How does a binder grip a surface where exposed leucines and an isoleucine sit among charged side chains and glycine-rich loops? It has to cover the greasy patches without stranding the polar groups beside them. That is the problem posed by this site on a PPPDE domain-containing protein from Zooxanthella nutricula.

Target: MNHWSVRPSGRRERTATRAPPLPAGCPRRAGQRLATGRSLAAWRKRLAVQGSPNLAHVRVAATPIGPSLPGLQAYHTSVLINDKEYAFGGRGILRSAGPQSHLLESDGLCRTALLDFGMTDVSLTDFERQMAPIFRKGTYDVLRKNCNSFTSCAVFLLTGQQLDTSYSYVESLGCWLDSLGLVRVLSGGKYVPNERAEDFDKDRVVRQLRRPSSLGATSSDGTPTRGCWG

Starting nanobody: QVQLVESGGGLVQAGGSLRLSCAASGYTSSTISMGWYRQAPGKERELVAGIDWLRGTTYYADSVKGRFTISRDNAKNTVYLQMNSLKPEDTAVYYCAARSFLDLSGLYWGQGTQVTVSS

Predicted complex (target, then binder):
Amino acid sequence: MNHWSVRPSGRRERTATRAPPLPAGCPRRAGQRLATGRSLAAWRKRLAVQGSPNLAHVRVAATPIGPSLPGLQAYHTSVLINDKEYAFGGRGILRSAGPQSHLLESDGLCRTALLDFGMTDVSLTDFERQMAPIFRKGTYDVLRKNCNSFTSCAVFLLTGQQLDTSYSYVESLGCWLDSLGLVRVLSGGKYVPNERAEDFDKDRVVRQLRRPSSLGATSSDGTPTRGCWG
Amino acid sequence: QVQLVESGGGLVQAGGSLRLSCAASGYTSSTISMGWYRQAPGKERELVAGIDWLRGTTYYADSVKGRFTISRDNAKNTVYLQMNSLKPEDTAVYYCAARSFLDLSGLYWGQGTQVTVSS
């Protein structure tokens, strides 16, 4: 057995492969075709989880957005913890049942890829407590602190893994061009950097996030209190 | 912020037609898709029809294919839903939805317009 878990809950604890999202339309990829039926109900059936005490299934929904350009594909991503979706935008962290933030662009979810990141023992309470102070309403910046920044930090907190950088390549290139002032000029002034996102540094955030199962500290009454940052 | 205003709902007999309109205002230059959802009492909100602003592609739920048509007027930032051959099962509150490139986490929603199809 290589690095796959052999627990009774199966092998799905291993990191999902980083298969890219399917192109525009409904490509006929075997597993993705079945998973992306033409309805939210079909997606919920795919998202159903087998019960496992203290463990939740971590997946990422990824949808290509905008034009399909070789090497320059923008994406929307969100994290799924069991059947609950968490996504970050201008209105802060949004929570929904299933991948509802993807519905409108995904042609009934058929263009939305589902990436498996395995299981987490991080509670939803700890997850929300650590993420909320970082990803506050009004701090969104499409280049510097966006849905993909959130999803990457979320997957790291939950599983210790990293989202493939291909999902954020377009905004990384945009950040570099904006450091030269080019995005503001080329957009005719439509892109205005959000000052409230200027101090965001994904690598620093990842270093500050704590996975509670790896830390051993207690409060003054003996209750563990580590695992919350912010 | 993007603001959405629906109009065109009402009461119609089965087999009849209605045309819904959704006008977008605010920061509409960043809008990348628009569409229609509906929610009947006691049911979940479902996507009925959508249009990708950039690709011009359309989506329809299976229950409305052939009867409903989504279209757009780029000059007015308006999306239309032409609903033909209406059935009592189409009775719902219809919501306009839009996605902005500057806020990819969720949709902007209108307040909804009631469509009631009597037999």
């Amino acid at each position: 057995m290589n690095h796959w878990s052999v627990r009774p809950s199966g092998r799905r604890e291993r990191t999902a492969t980083r298969a890219p999202p399917l192109p525009a339309g409904c490509p006929r990829r075997a597993g993705q075709r079945l998973a992306t039926g033409r309805s939210l109900a079909a997606w919920r059936k795919r998202l159903a989880v087998q019960g496992s005490p203290n463990l939740a299934h971590v997946r990422v929904a990824a949808t290509p957005i905008g034009p399909s350009l070789p090497g320059l594909q923008a994406y929307h991503t969100s994290v799924l913890i069991n059947d609950k979706e968490y996504a970050f935008g201008g209105r802060g962290i949004l929570r929904s049942a299933g991948p509802q933030s993807h519905l409108l662009e995904s042609d009934g979810l058929c263009r939305t890829a589902l990436l498996d990141f395995g299981m987490t023992d991080v509670s939803l309470t700890d997850f929300e407590r650590q993420m909320a102070p970082i990803f506050r309403k009004g701090t969104y910046d499409v280049l510097r602190k966006n849905c993909n920044s959130f999803t990457s930090c979320a997957v790291f907190l939950l599983t210790g893994q990293q989202l493939d950088t291909s999902y954020s390549y377009v905004e990384s290139l945009g950040c570099w061009l904006d450091s030269l002032g080019l995005v503001r000029v080329l957009s005719g002034g439509k892109y205005v950097p959000n000052e409230r996102a200027e101090d965001f540094d994904k690598d620093r955030v990842v270093r500050q996030l704590r996975r509670p199962s790896s830390l051993g500290a207690t409060s003054s009454d003996g209750t563990p209190t580590r695992g919350c940052w912010g | 912020q993007v603001q959405l205003v629906e109009s065109g709902g009402g009461l119609v007999q089965a087999g009849g037609s209605l045309r819904l309109s959704c006008a977008a205002s605010g920061y509409t230059s960043s809008t990348i898709s628009m569409g229609w959802y509906r929610q009947a009492p006691g049911k979940e909100r479902e996507l009925v029809a959508g249009i990708d602003w950039l690709r011009g592609t359309t989506y329809y739920a299976d229950s409305v294919k052939g009867r409903f048509t989504i279209s757009r007027d780029n000059a007015k930032n308006t999306v239309y839903l032409q609903m033909n051959s209406l059935k009592p099962e189409d009775t719902a509150v219809y919501y306009c939805a839009a996605r902005s490139f500057l806020d990819l986490s969720g949709l902007y929603w209108g307040q909804g317009t009631q469509v009631t199809v009597s037999s």

Numbering runs sequentially along each chain, without an antibody scheme. All structures are computed, and every binding verdict is a prediction drawn from them rather than a measurement. Each design modifies the template, meaning the best binder so far.

## Design 1: Positions 55 and 103

Q: Is the predicted effect of p.Arg55Leu and p.Asp103Trp on affinity positive, negative, or null?

A: Negative. Leucine removes a positive charge near target Arg111, but tryptophan replaces an aspartate that hydrogen-bonds to the target's Gly90 backbone. That loss may outweigh any relief, though the variant cannot be placed reliably.

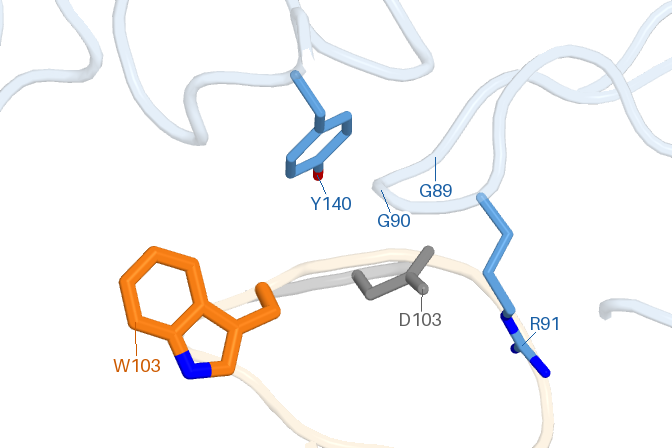
p.Asp103Trp on the template's pose, with the old side chain gray, the new one orange, and target Gly89, Gly90, Arg91 and Tyr140 blue. These views use one predicted model apiece and draw its polar contacts as dashes; a bond that most other predictions lack is treated as absent in the text.

## Design 2: Positions 33, 55 and 103

Q: Would ordering p.Ser33Phe, p.Arg55Lys and p.Asp103Leu give me a better predicted binder?

A: No, a far worse one. Lysine keeps the charge, but the hydrophobic replacements cannot reproduce Ser33's hydrogen bond to target Glu105 or Asp103's to target Gly90. No dependable pose emerges.

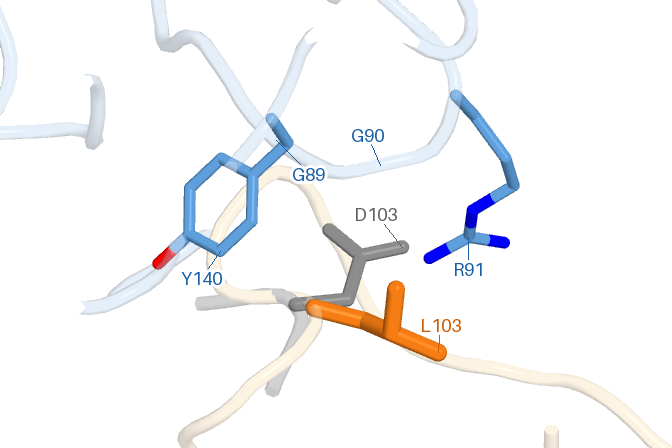
p.Asp103Leu on the template's pose, beside target Gly89 and Gly90.

## Design 3: Positions 33, 103 and 105

Q: Is the p.Ser33Arg, p.Asp103Tyr, p.Ser105Gln variant predicted to bind more strongly?

A: No, much more weakly. Short hydrogen-bonding side chains all grow, including Ser105, which bonds to the target's Gly89 backbone. Crowding is plausible, but the new geometry is uncertain.

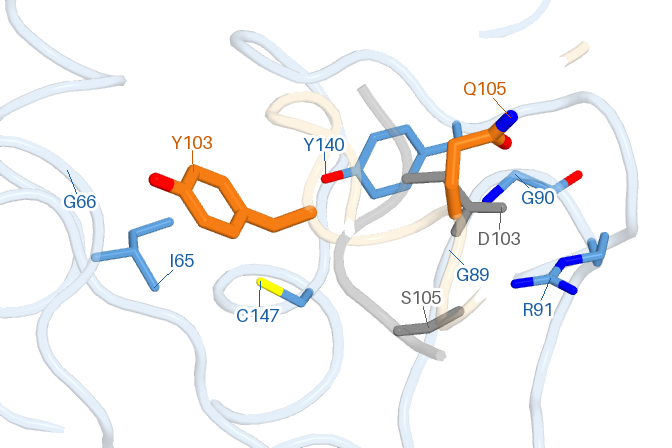
p.Ser105Gln and p.Asp103Tyr on the template's pose, near target Gly89, Gly90 and Tyr140.

## Design 4: Positions 59, 103 and 105

Q: True or false: p.Tyr59Leu, p.Asp103Asn and p.Ser105Phe would cost predicted binding.

A: True, a great deal. The template rests Tyr59 against target Asp107 and Gly108, and Ser105 against target Phe88. Phenylalanine may not fit there, and asparagine drops Asp103's charge, but no trustworthy pose confirms either explanation.

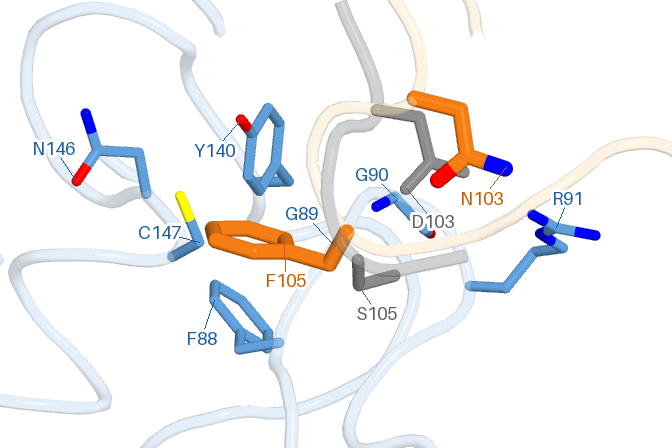
p.Ser105Phe and p.Asp103Asn on the template's pose, near target Phe88, Gly89 and Gly90.

## Design 5: Positions 33, 99 and 108

Q: Is the computed effect of p.Ser33His, p.Arg99Lys and p.Tyr108Glu positive, negative, or null?

A: Negative. Ser33 and Arg99 both engage target Glu105, the latter through a salt bridge, while Tyr108 grazes target Arg91. Keeping a positive charge at 99 is not enough to give this combination a settled pose.

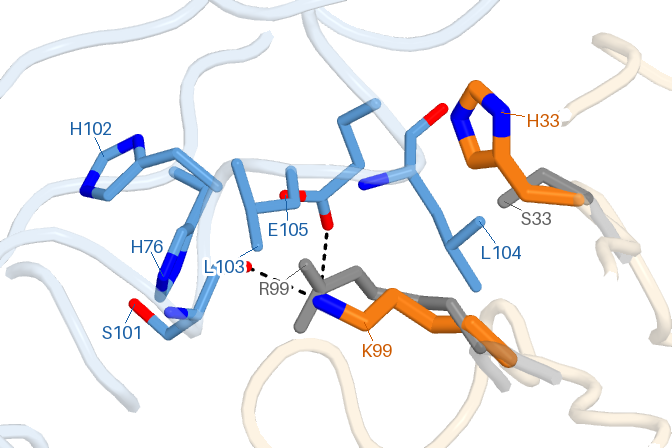
p.Arg99Lys and p.Ser33His near target Ser101, Leu104 and Glu105.

## Design 6: Positions 29, 99 and 106

Q: Should I expect a better binder from ordering p.Ser29Leu, p.Arg99Leu and p.Gly106Pro?

A: No, a much worse one. Leucine cannot make Arg99's polar contacts. Ser29 and Gly106 hardly meet the target, but proline could distort the CDR3 loop. With the placement unresolved, the cause stays open.

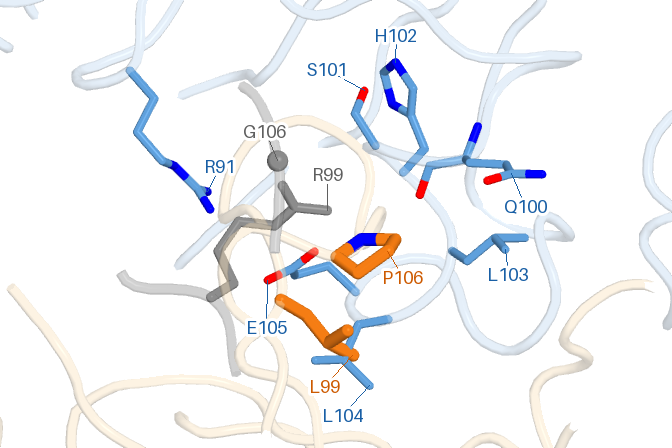
p.Arg99Leu and p.Gly106Pro on the template's pose, near target Arg91, Ser101 and Glu105.

## Design 7: Positions 99 and 103

Q: Is the p.Arg99Asn, p.Asp103Ser variant predicted to bind more strongly?

A: No, it appears far weaker. Both side chains become shorter and neutral, so they may no longer reach target Glu105 and Gly90. The modelled pose is too doubtful to tell.

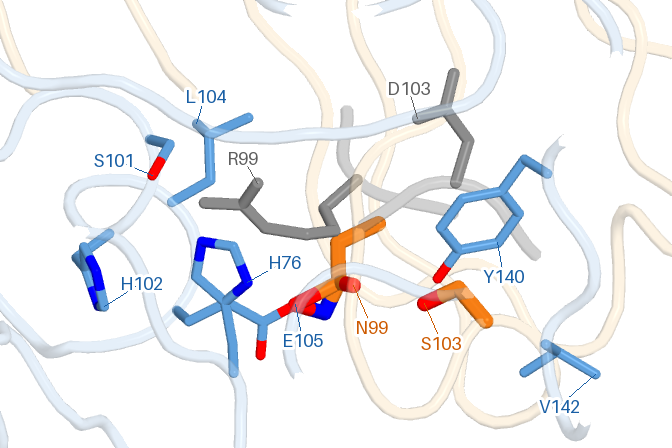
p.Arg99Asn and p.Asp103Ser with target Ser101, Glu105 and Tyr140.

## Design 8: Positions 99, 104 and 105

Q: True or false: p.Arg99Ile, p.Leu104Pro and p.Ser105Ala would cost predicted binding.

A: False; the gain is large, and this becomes the template. Ile99 gives up the salt bridge and lies against target Leu104 and Glu105. Pro104 keeps the contact with target Ile65 and trades a backbone hydrogen bond to target His76 for packing. Ala105 loses the serine's hydrogen bond and nestles against target Ala87 and Phe88.

The pose shifts, and the binder's Leu102 backbone now bonds to target Tyr140. Better nonpolar fit and a stiffer loop may explain the gain, but no single change can claim it.

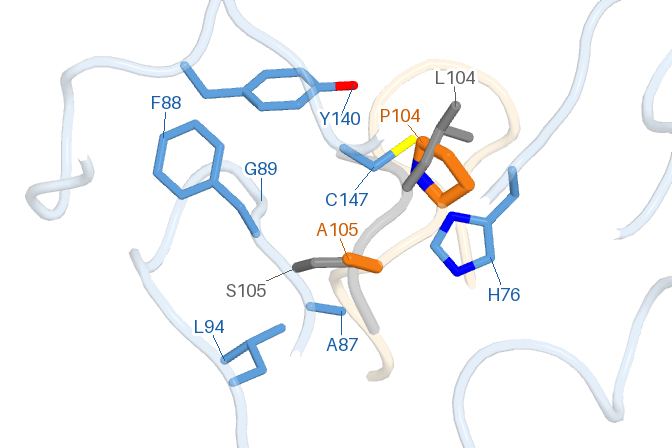
p.Ser105Ala and p.Leu104Pro among target His76, Ala87 and Phe88.

## Design 9: Positions 104 and 105

Q: Is the modelled effect of p.Pro104Thr and p.Ala105Ser on affinity positive, negative, or null?

A: Strongly negative. The changes remove proline's constraint and put hydroxyls where the template meets target Ile65, Ala87 and Phe88. No convincing pose remains, suggesting that Ile99 needs this compact nonpolar pair, or at least part of it.

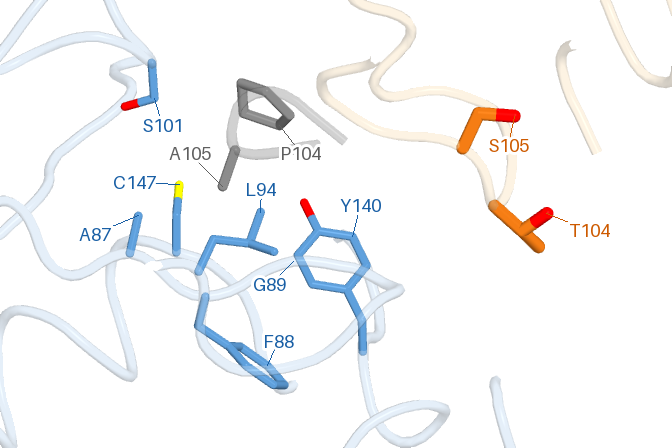
p.Pro104Thr and p.Ala105Ser on the template's pose, near target Ala87 and Phe88.

## Design 10: Positions 102 and 103

Q: Would ordering p.Leu102Val and p.Asp103Thr give me a better predicted binder?

A: No, a far worse one. This stretch hydrogen-bonds to target Tyr140 and Gly90. Both replacements branch close to the backbone and might bend it out of register, although their positions are uncertain.

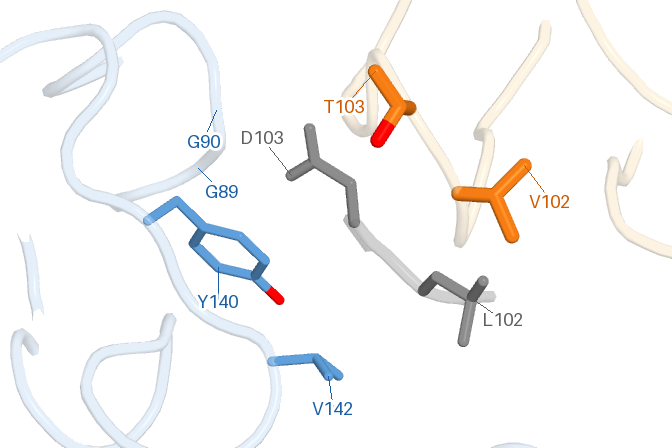
p.Asp103Thr and p.Leu102Val on the template's pose, near target Gly90, Tyr140 and Val142.

## Design 11: Positions 54 and 106

Q: Is the p.Leu54Asn, p.Gly106Asn variant predicted to bind more strongly?

A: Yes, and it becomes the template. Asn54 keeps leucine's contacts with target Gly66 and Pro67. Asn106 packs against and hydrogen-bonds to target Arg91, which glycine only brushed, and binder Leu102 gains contact with target Val142. These additions probably contribute.

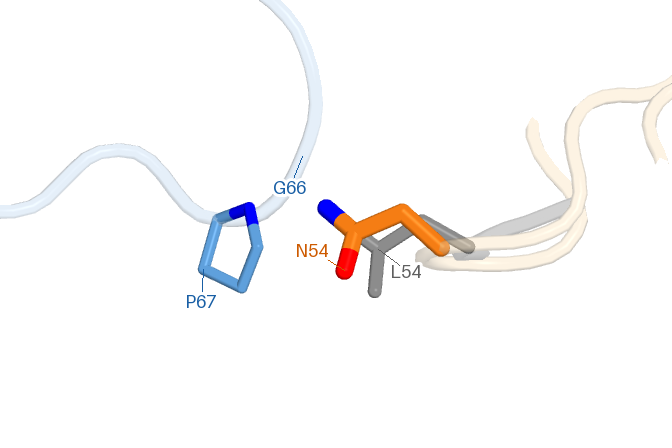
p.Leu54Asn beside target Gly66 and Pro67.

## Design 12: Positions 54, 99 and 103

Q: True or false: p.Asn54Gln, p.Ile99Gly and p.Asp103Asn would cost predicted binding.

A: True, and heavily. Gln54 loosens from target Gly66 and Pro67, and Gly99 has no side chain to cover target Leu104. Asn103 still meets target Tyr140 but loses the bond to Gly90, hinting that aspartate's shape alone is insufficient.

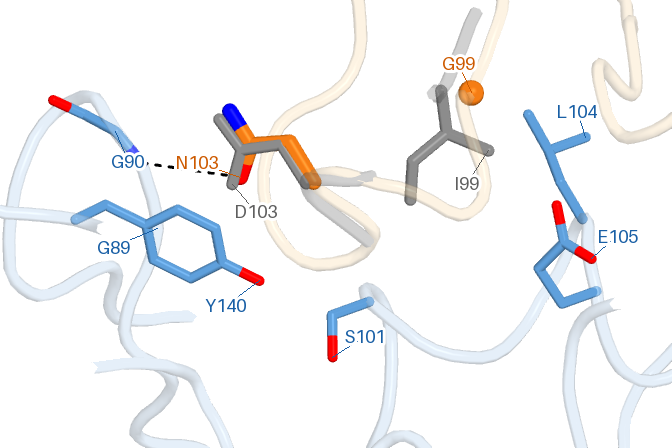
p.Asp103Asn and p.Ile99Gly with target Gly90, Leu104 and Tyr140.

## Design 13: Positions 35, 107 and 108

Q: Is the predicted effect of p.Gly35Gln, p.Leu107Ile and p.Tyr108Gln positive, negative, or null?

A: Strongly negative. Gln108 gains a hydrogen bond to target Arg91, but position 107 loses its backbone bond to that residue. The binder shifts, separating Ser33 from target Glu105 and Tyr37 from target Leu103, perhaps to accommodate the bulk at 35.

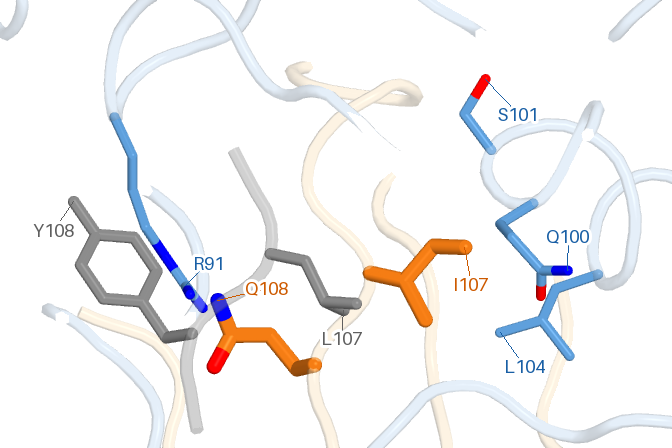
p.Leu107Ile and p.Tyr108Gln near target Arg91 and Gln100.

## Design 14: Positions 31, 53 and 101

Q: Should I expect a better binder from ordering p.Thr31Ile, p.Trp53Val and p.Phe101Ile?

A: Yes, and it becomes the template. Removing the aromatic rings reduces their packing around target Gly66, and position 31 still makes no lasting contact. Elsewhere, binder Tyr27, Ile32 and Leu47 gain target Lys190, Ile65 and Leu104 respectively, while binder Ser33 and Tyr37 lose contacts. This mixed exchange does not clearly explain the improvement.

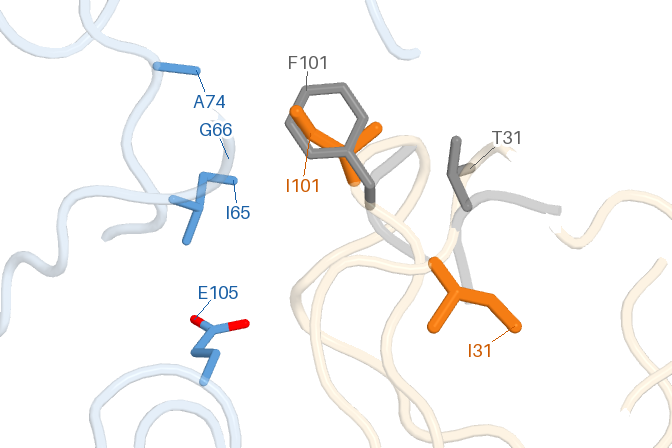
p.Phe101Ile and p.Thr31Ile with target Ile65, Gly66, Ala74 and Glu105.

## Design 15: Positions 35, 101 and 102

Q: Is the p.Gly35Asn, p.Ile101Arg, p.Leu102Val variant predicted to bind more strongly?

A: No, much more weakly. Arginine would bring charge near target Ile65 and Val142, while valine shortens the leucine touching Val142 and asparagine adds bulk near target Leu104. Any could hurt, and no reliable pose distinguishes them.

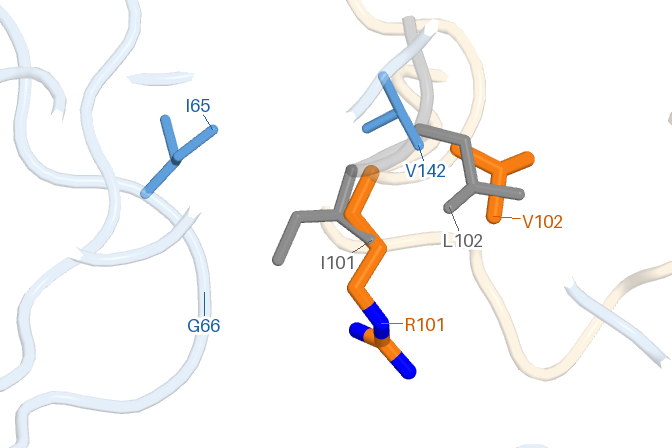
p.Leu102Val and p.Ile101Arg on the template's pose, near target Ile65, Gly66 and Val142.

## Design 16: Positions 33, 98 and 102

Q: True or false: p.Ser33Asp, p.Ala98Leu and p.Leu102Asn would cost predicted binding.

A: True, by a wide margin. Aspartate may repel target Glu105, leucine may crowd target Leu104, and asparagine is a poor match for target Val142. These are inferences from the template, since the variant's placement is unclear.

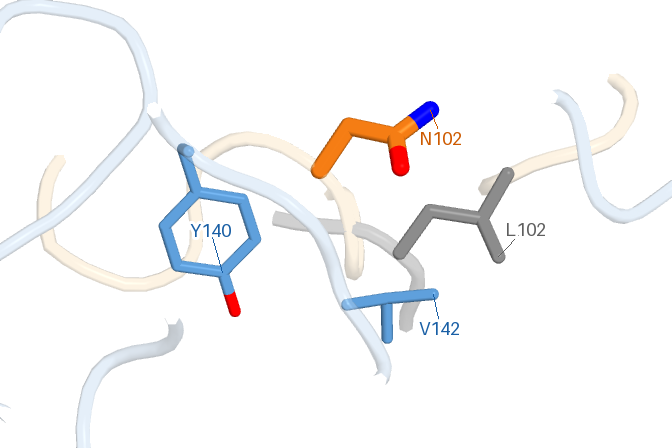
p.Leu102Asn beside target Tyr140 and Val142.

## Design 17: Positions 54, 55 and 107

Q: Is the computed effect of p.Asn54Trp, p.Arg55Lys and p.Leu107Phe positive, negative, or null?

A: Negative. Phe107 keeps leucine's contacts and adds target Ser101. However, Trp54 loses touch with target Gly66, and Lys55 lacks arginine's hydrogen bond to that glycine's backbone and its packing against target Arg111. The CDR2 losses seem to dominate.

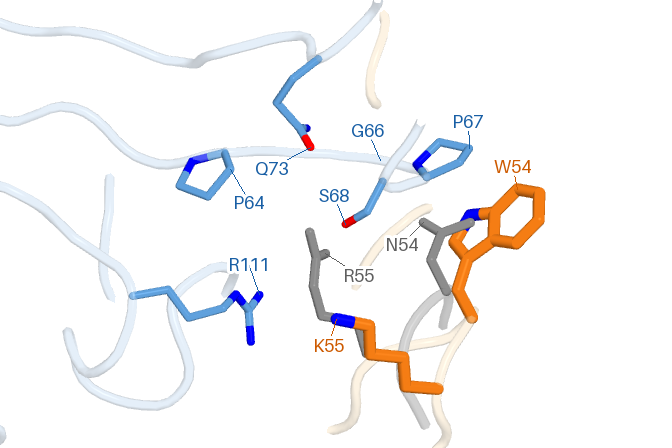
p.Arg55Lys and p.Asn54Trp near target Gly66, Pro67, Ser68 and Arg111.

## What this target wants

The best is design 14, which carries forward the changes from designs 8 and 11 and is predicted to bind far better than the start.

Final nanobody: QVQLVESGGGLVQAGGSLRLSCAASGYTSSIISMGWYRQAPGKERELVAGIDVNRGTTYYADSVKGRFTISRDNAKNTVYLQMNSLKPEDTAVYYCAAISILDPANLYWGQGTQVTVSS

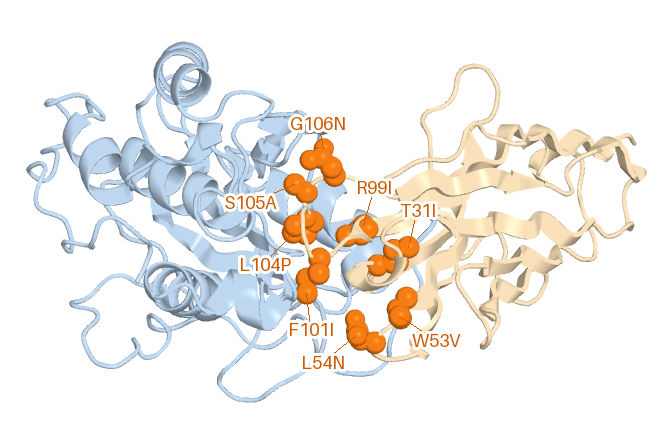
The final complex, with the target pale blue, the binder pale orange and the changed side chains as orange spheres.

The predictions favor a CDR3 with compact nonpolar side chains: Ile99 against target Leu104, Pro104 against target Ile65 and His76, and a small alanine at 105. Around them, binder Asp103 bonds to the target's Gly90 backbone, the backbones of Leu102 and Leu107 bond to target Tyr140 and Arg91, and Asn106 leans on that arginine. In CDR2, they favor Asn54 and Arg55 along the target's Gly66 loop, even though Arg55 sits near a like charge.

They disfavor every tested combination that replaces binder Asp103, Leu102, Arg55 or Ser33, or enlarges Gly35, although these changes always come with others. The starting salt bridge at 99 and the aromatic rings at 53 and 101 appear dispensable when the rest of the interface fits.